Designing an antibody against YtxJ

An arginine on a helix of YtxJ, a bacterial redox-active protein of the bacillithiol system, stood at the center of this binding site. Both the heavy chain (HC) and the light chain (LC) of the starting antibody Fv closed around it.

Target sequence: MPEWKRIVSKEELSALLTRSAEQPVLLFKHSTRCPISAEACREAEAYLSQTPNEQVTYGLIYVVEDREISNEAADKLRVKHESPQAILVKNGQAVWNTSHSRITADALEEVLSN

Starting antibody: VH: QVQLQESGPGLVKPSETLSLTCTVSGFSISDDNLHWVRQAPGKGLEWLGVINGGGQTVYNTPFTSRLTISVDTSKNQFSLKLSSVTAADTAVYYCARHGFIGPWHWGQGTLVTVSS VL: EIVLTQSPDFQSVTPKEKVTITCRASQSVGRLLHWYQQKPDQSPKLLIKHRKVLLSGIPSRFSGSGSGTDFTLTINSLEAEDAATYYCQQDKSDPVTFGQGTKLEIK

Predicted complex (target, then binder):
């Protein structure tokens, strides 16, 4: 059963980006300081609570508490920081991203199904 | 395990301020959203508002002038103050939590009666 | 504000019956609809999250379905212990709202 794993170091982020060559990584950036980000988190949890893609690794970045990691992800993936934000990573590169109210369980299911 | 426990006076006089505290454990209060919900006797559930660990709040519209929700992260506690109470504010008050990971968790509730 | 309307408000039921409770939202809540059971003098107990996901320890006779605006809670082969008031809840957007409740009694 896949679950969201909080990324708490730059080393963990780098390992996930490297692993994205073998298994896609979905990064979710969440702000604990914003009610709108909380709404997007509820959508992301709803996606994972049903039949999520089990061939994807799900990473969580707390953008306030773990700012260095959030900045590192934006720099390495060359995706402008937004919060909330979802980024699909393959081969160390962002291949899709979305933010704010566009983050829905249906959007995640669509992009993560084949 | 996630636990939430409401505490405070069970009786409050009309026109005074109702004050409650919720003590939480099993999660960091700074990571989650914390809610107050109430239920008048024989009635349904009514959402009052939410606070995050940084102190930002959203209140249900009827309560915006009377309600204050606050957080003390050092004590893993959050609180509710409802001013100018009347008999209509008699209810069981619940604190509840919904974090990024995991479902809604509820306290056991505390009855507050507004009476002279 | 998203209004949730349950039907029926009240139902007297016989053990072993199939019971269906509906919840209609005034605008789409996607998958963000939850079901609670509340017995007298108890806090609400989460039965089903995200329209159809049973919480651990909830009997399999409970099931949920629907999406968007129309949702259903089903109890297959009702048991006496299922006498309670049932609420739907949406947390798609603030304010979080609840249905008015459906009271089930055994007869």
């Amino acid at each position: 059963m896949p679950e969201w794993k909080r990324i708490v170091s730059k080393e963990e982020l780098s390992a996930l980006l490297t692993r994205s060559a073998e298994q896609p990584v979905l990064l979710f950036k969440h702000s604990t300081r914003c009610p709108i980000s909380a709404e997007a988190c509820r959508e992301a949890e709803a996606y994972l609570s049903q039949t999520p893609n089990e061939q994807v690794t799900y990473g969580l970045i707390y953008v306030v508490e773990d700012r260095e990691i959030s900045n590192e992800a934006a720099d390495k993936l060359r995706v402008k920081h937004e919060s909330p934000q979802a980024i699909l990573v393959k081969n160390g590169q962002a291949v899709w991203n979305t933010s704010h109210s566009r983050i829905t369980a249906d959007a995640l299911e669509e992009v993560l199904s084949n | 395990q996630v636990q939430l426990q409401e505490s405070g006076p069970g009786l409050v006089k009309p026109s005074e301020t109702l004050s409650l505290t919720c003590t939480v454990s099993g999660f960091s209060i700074s990571d989650d959203n914390l809610h107050w919900v109430r239920q008048a006797p024989g009635k349904g559930l009514e959402w009052l508002g939410v606070i995050n660990g940084g102190g930002q709040t959203v209140y249900n519209t009827p309560f915006t002038s009377r309600l204050t929700i606050s957080v003390d992260t050092s004590k893993n506690q959050f609180s509710l103050k409802l001013s100018s109470v009347t008999a209509a504010d008699t209810a069981v008050y619940y604190c509840a939590r919904h974090g990024f990971i995991g479902p809604w968790h509820w306290g056991q509730g505390t009855l507050v009666t507004v009476s002279s | 504000e998203i209004v949730l309307t349950q039907s029926p408000d009240f139902q007297s039921v016989t053990p072993k019956e199939k019971v269906t409770i509906t919840c209609r939202a005034s605008q789409s809540v996607g998958r963000l609809l939850h079901w609670y059971q509340q017995k007298p003098d108890q806090s609400p107990k989460l039965l089903i999250k995200h329209r159809k996901v049973l919480l651990s320890g909830i009997p399999s006779r409970f099931s949920g379905s629907g999406s968007g605006t129309d949702f259903t809670l089903t109890i297959n082969s009702l048991e006496a212990e299922d006498a309670a008031t049932y609420y739907c809840q949406q947390d798609k957007s603030d304010p979080v709202t609840f249905g008015q409740g459906t009271k089930l009694e055994i007869k």

All structures here were computed rather than measured, so every effect on binding is a prediction. Numbering runs sequentially along each chain, and residues without an HC or LC label belong to the target.

That arginine, Arg42, formed a salt bridge with LC Asp94 and lay against HC His98, LC Leu32 and LC Asp91. Nearby, LC Lys92 paired with Glu43, while HC Phe100 nestled among Trp4, Phe28, Cys41 and Leu60. Each variant was built on the best design so far, called the reference, and compared with it.

Variant 1. The predicted affinity conferred by HC Gly54 to Ser and LC Arg31 to Trp roughly equaled that of the reference. The arginine's salt bridges to Asp106 and Glu109 gave way to a hydrogen bond with Asp106 and broader packing that took in Ala46, Tyr47 and Gln50, perhaps an even trade. The serine, like the glycine, only grazed Arg33.

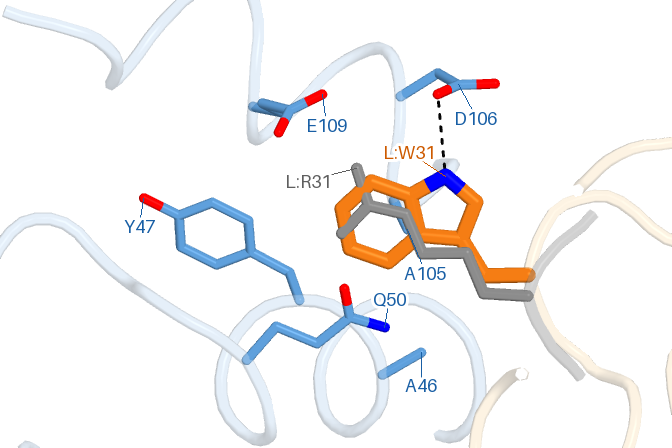
LC Arg31 to Trp, with the old side chain in gray, the new one in orange and target residues including Tyr47, Asp106 and Glu109 in blue. These views use one predicted model apiece and draw its polar contacts as dashes; only those that persist from model to model count as bonds in the text.

Variant 2. The variant combining LC Lys52 to Glu and LC Lys92 to His was predicted to lose affinity. LC position 52 hardly reached Gln50 either way, but the histidine gave up the salt bridge to Glu43, and LC Arg51 lost its hydrogen bond to Gln50. Both edits removed positive charge, and either could have been responsible.

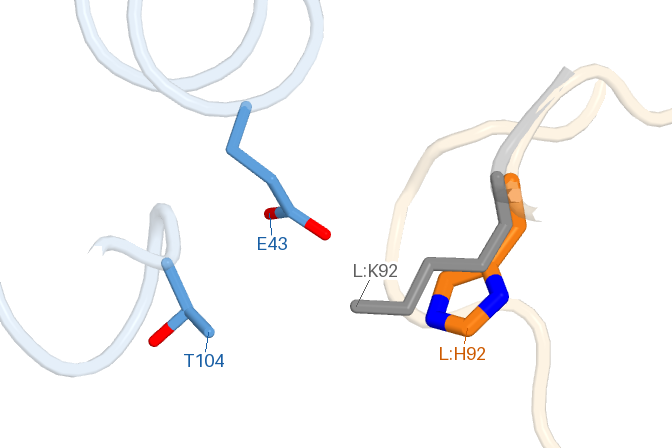
LC Lys92 to His, with target Glu43 and Thr104.

Variant 3. Modeled binding after HC Gly102 to Thr and LC Arg31 to Tyr was on par with that of the reference. Tyrosine replaced the salt bridges to Asp106 and Glu109 with hydrogen bonds and leaned on Gln50, suggesting that a charge was dispensable here. HC position 102 stayed at the fringe of Glu45.

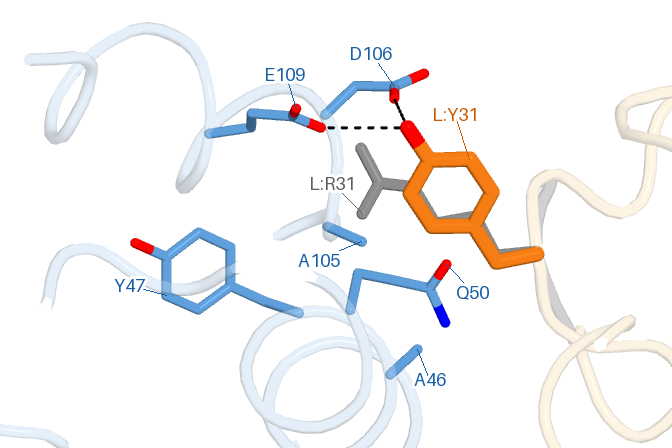
LC Arg31 to Tyr, near target Gln50, Ala105, Asp106 and Glu109.

Variant 4. Modeling suggested that, upon editing HC Gln56 to Glu, the antibody retained its affinity. The glutamine in CDR-H2 had hydrogen-bonded to the backbone of Arg33. Glutamate simply rested against that residue, forming no salt bridge despite the opposite charge.

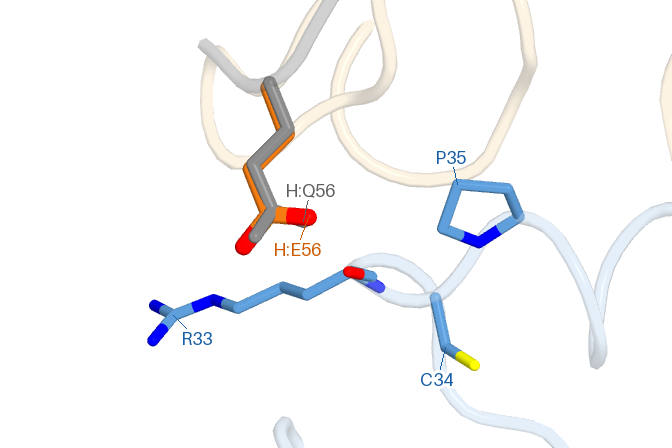
HC Gln56 to Glu, beside target Arg33, Cys34 and Pro35.

Variant 5. The predicted affinity conferred by LC Arg31 to Leu exceeded that of the reference. This CDR-L1 residue left Ala105, Asp106 and Glu109 to settle against Ala46 and Gln50. Exposed salt bridges often contribute little, and a compact nonpolar group may have fitted better, since the bulkier tryptophan had also reached Ala46 and Gln50 in a variant that gained nothing. The edit was carried forward.

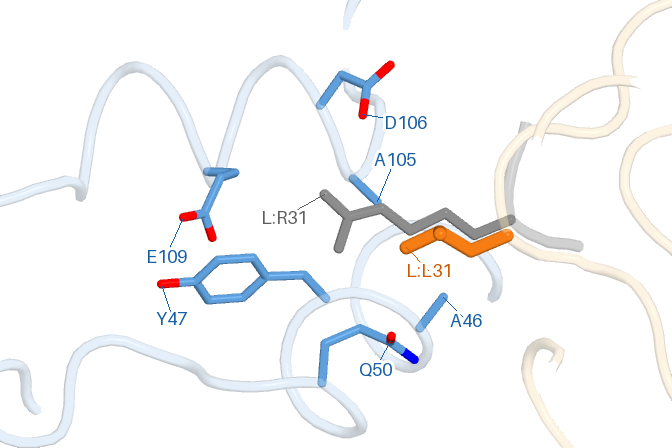
LC Arg31 to Leu, with target Ala46, Gln50, Asp106 and Glu109.

Variant 6. The LC Ser93 to Asn variant showed essentially unchanged binding in the model. Both small polar side chains only skimmed Glu39 and Arg42, apparently leaving little to gain or lose.

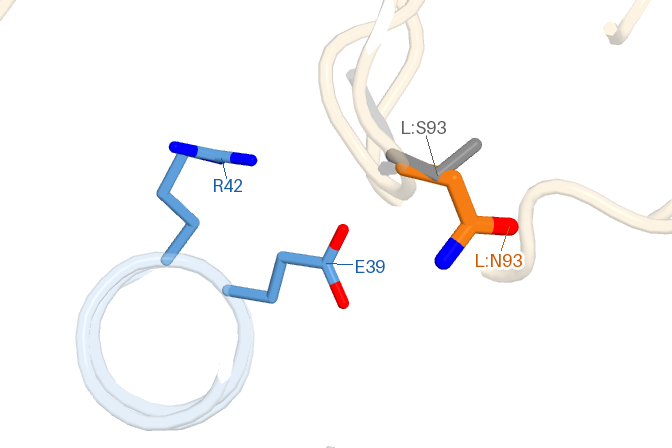
LC Ser93 to Asn, near target Glu39 and Arg42.

Variant 7. With LC Arg51 to Tyr and LC Lys92 to Asp, the antibody was expected to lose a great deal of affinity. It could no longer be placed reliably on the target. The old residues had hydrogen-bonded to Gln50 and paired with Glu43, respectively. Aspartate might repel Glu43, though the two edits were not separated.

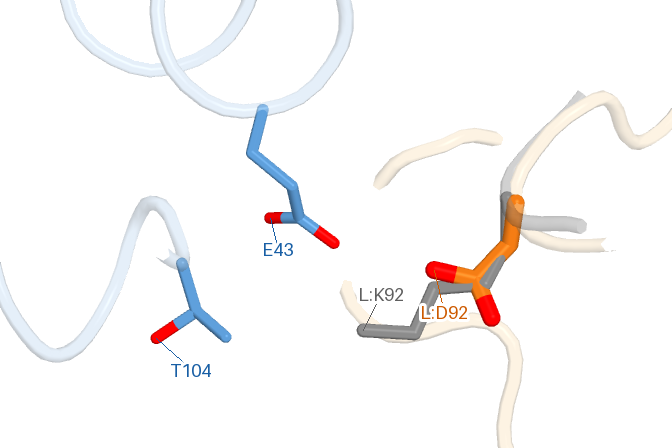
LC Lys92 to Asp, laid onto the earlier design's pose, with target Glu43 and Thr104.

Variant 8. Predicted binding after LC Val53 to Leu was far worse than that of the reference. Both side chains touched Ser49, but LC His50 lost its backbone hydrogen bond to Gln50, while LC Lys49 gained a salt bridge to Glu45. The longer side chain may have displaced CDR-L2, although these contacts did not explain so large a drop.

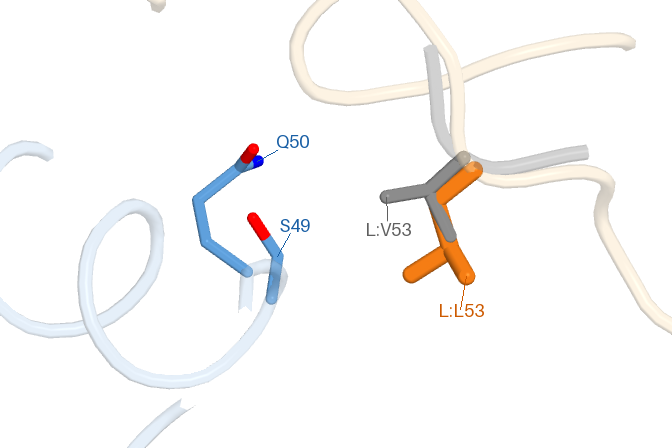
LC Val53 to Leu, beside target Ser49 and Gln50.

Variant 9. Modeling suggested that, with HC Gly54 to Ser and LC Asp94 to Lys, the antibody lost much of its affinity. No dependable binding geometry emerged. The glycine had made little contact, whereas the aspartate had paired with Arg42. Facing that arginine with a positive charge was the likelier cause, since variant 1 had tolerated the serine, but the lysine was never tested alone.

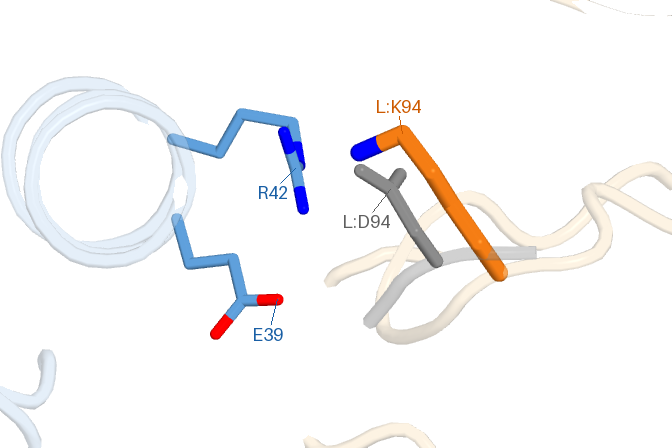
LC Asp94 to Lys, with target Glu39 and Arg42.

Variant 10. The HC Asp31 to Arg variant showed better predicted binding. The aspartate in CDR-H1 had paired with Arg6 but sat close to the negative Glu65. Arginine kept the contact with Tyr62 and reached Thr32 and Glu65, which may have outweighed bringing its own charge near Arg6. This variant became the reference.

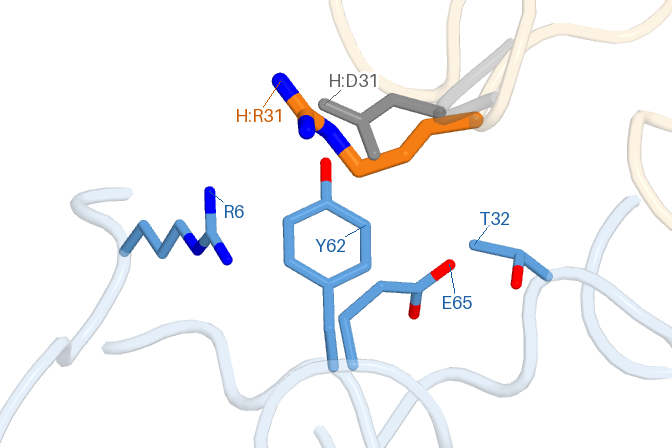
HC Asp31 to Arg, among target Arg6, Thr32, Tyr62 and Glu65.

Variant 11. The computed affinity conferred by HC Asn33 to Gln and HC Ile101 to Thr exceeded that of the reference. Asparagine had scarcely reached Ala38, while glutamine, one carbon longer, hydrogen-bonded to its backbone and to Arg42. Threonine gave up the isoleucine's contact with Trp4. Elsewhere, HC Gly54 gained a backbone hydrogen bond with Thr32, and HC Arg31 moved from Thr32 and Glu65 onto Arg6. The new bonds plausibly helped, but neither edit was isolated. Both were kept.

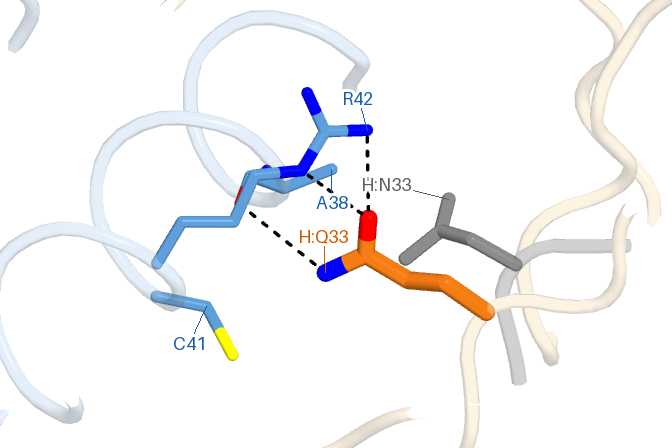
HC Asn33 to Gln, with target Ala38, Cys41 and Arg42.

Variant 12. The variant pairing HC Arg31 to Asp with HC His98 to Asn was predicted to keep the affinity of the reference. Aspartate traded packing against Arg6 and Tyr62 for a salt bridge to Arg6. Asparagine largely withdrew from Arg42, and HC Phe100 lost a backbone hydrogen bond to Glu45. Those losses were apparently small or offset.

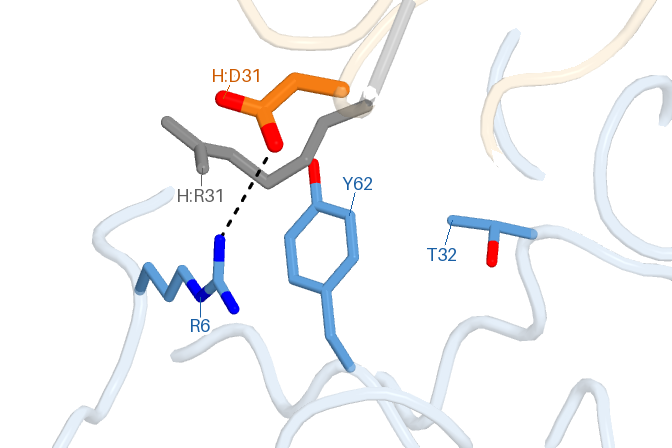
HC Arg31 to Asp, near target Arg6, Thr32 and Tyr62.

Variant 13. Modeled binding after HC Gly53 to Phe was on par with that of the reference. Where glycine had only brushed Thr32, the ring lay against Thr32 and Glu65. There was room for it, but such polar partners probably offered little hydrophobic reward.

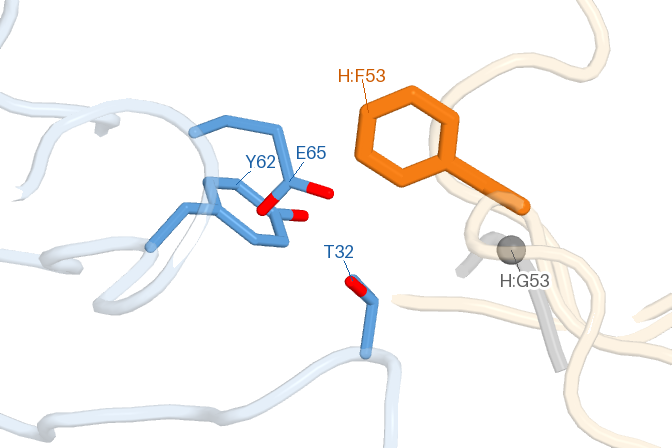
HC Gly53 to Phe, with target Thr32, Tyr62 and Glu65.

Variant 14. Modeling suggested that, upon editing HC Gln33 to Tyr, the antibody lost affinity. The ring contacted His30 and Ala38 but lacked the glutamine's hydrogen bonds to Ala38 and Arg42. The bond between HC Gly54 and Thr32 also disappeared. Well-placed polar groups seemed to matter more here than bulk.

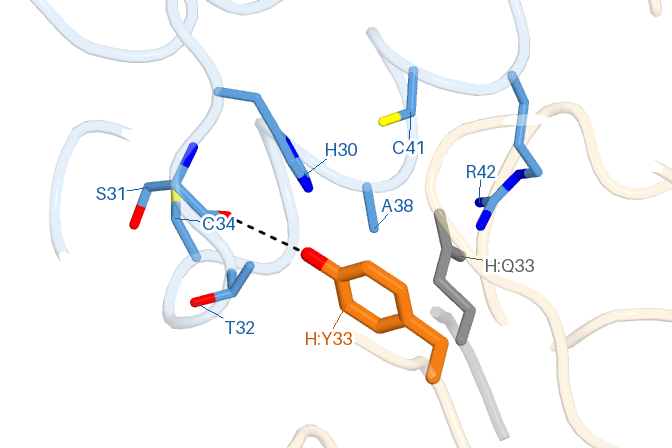
HC Gln33 to Tyr, near target His30, Ala38 and Arg42.

Variant 15. The variant with HC Arg31 to Asp alone showed about the same predicted binding as the reference. Again, a salt bridge to Arg6 replaced packing against Arg6 and Tyr62. The arginine's earlier advantage may have faded when it left Thr32 and Glu65 in variant 11, but it remained in the reference.

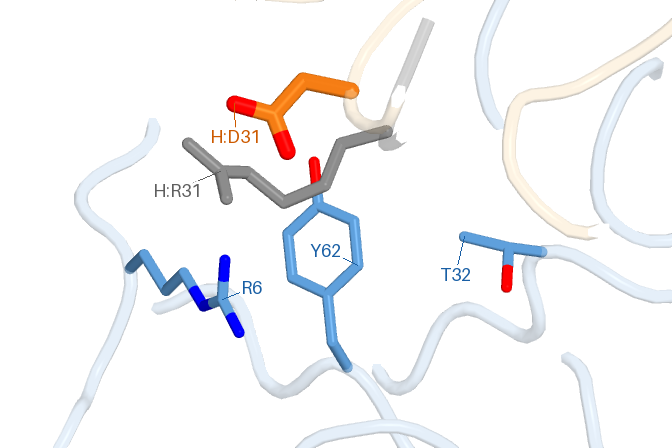
HC Arg31 to Asp, beside target Arg6, Thr32 and Tyr62.

Variant 16. The predicted affinity conferred by LC Leu32 to Tyr trailed far behind that of the reference. Leucine had fitted against Arg42, Glu43 and Ala46 along the helix. The larger, rigid ring may have crowded that surface, though the modeled complex was too uncertain to reveal new contacts.

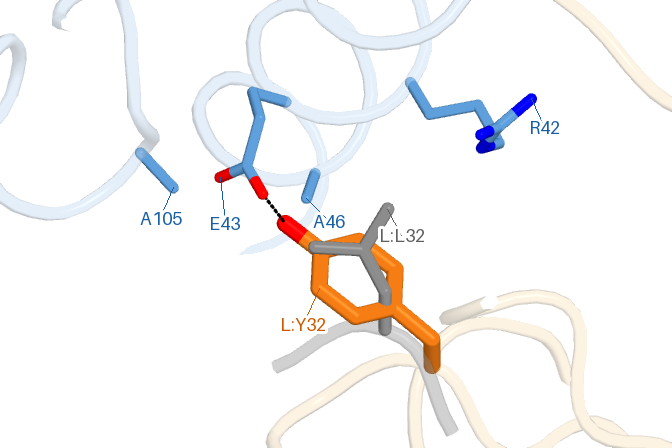
LC Leu32 to Tyr, with target Arg42, Glu43, Ala46 and Ala105.

Variant 17. The variant carrying HC Gly54 to Asn and LC Ser93 to Tyr was expected to lose affinity heavily. Asparagine hydrogen-bonded to Thr32 and Glu65 and touched Arg33, in place of the glycine's backbone-to-backbone bond with Thr32. Tyrosine, like serine, hardly engaged Glu39 or Arg42. The contacts did not account for the size of the loss, and strain in either loop was possible.

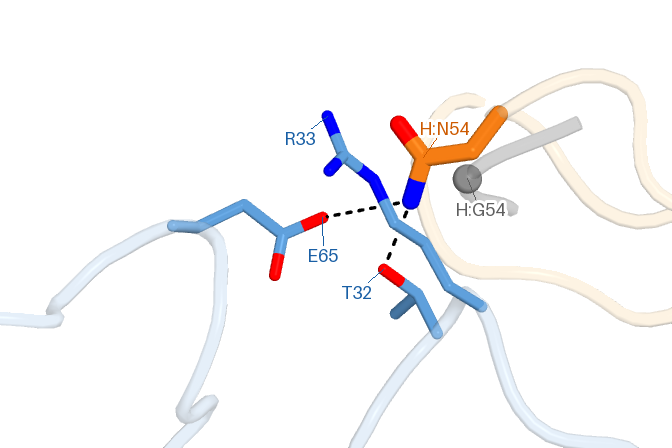
HC Gly54 to Asn, near target Thr32, Arg33 and Glu65.

The best design was variant 11, which carried LC Arg31 to Leu, HC Asp31 to Arg, HC Asn33 to Gln and HC Ile101 to Thr. It was predicted to bind far better than the starting antibody, with a confidently modeled interface.

Final antibody: VH: QVQLQESGPGLVKPSETLSLTCTVSGFSISRDQLHWVRQAPGKGLEWLGVINGGGQTVYNTPFTSRLTISVDTSKNQFSLKLSSVTAADTAVYYCARHGFTGPWHWGQGTLVTVSS VL: EIVLTQSPDFQSVTPKEKVTITCRASQSVGLLLHWYQQKPDQSPKLLIKHRKVLLSGIPSRFSGSGSGTDFTLTINSLEAEDAATYYCQQDKSDPVTFGQGTKLEIK

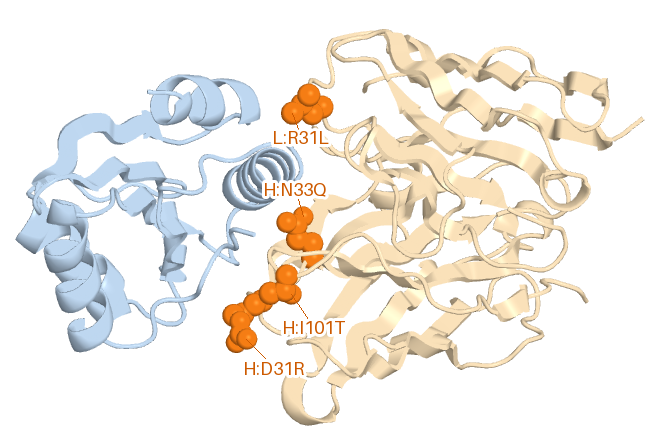
The final complex, with the target in pale blue, the antibody in pale orange and the side chains that differ from the start as orange spheres.

The predictions favored a binder that met the target's helix with matching polar groups: an acid at LC 94 for Arg42, a lysine at LC 92 for Glu43, and a glutamine at HC 33 spanning Ala38 and Arg42. Compact aliphatic side chains did best alongside them, with leucine at LC 31 and LC 32 and valine at LC 53. HC Phe100 covered the hydrophobic patch and LC His50 held Ser49 and Gln50, although neither was edited. HC 31 ultimately accepted arginine or aspartate, and HC 53 and HC 56 each tolerated a substitution.

The models disfavored larger side chains at LC 32 and LC 53, as well as tyrosine at HC 33. With less certainty, because the edits came in pairs, they also argued against removing or reversing the charges at LC 92 and LC 94, and against combining asparagine at HC 54 with tyrosine at LC 93.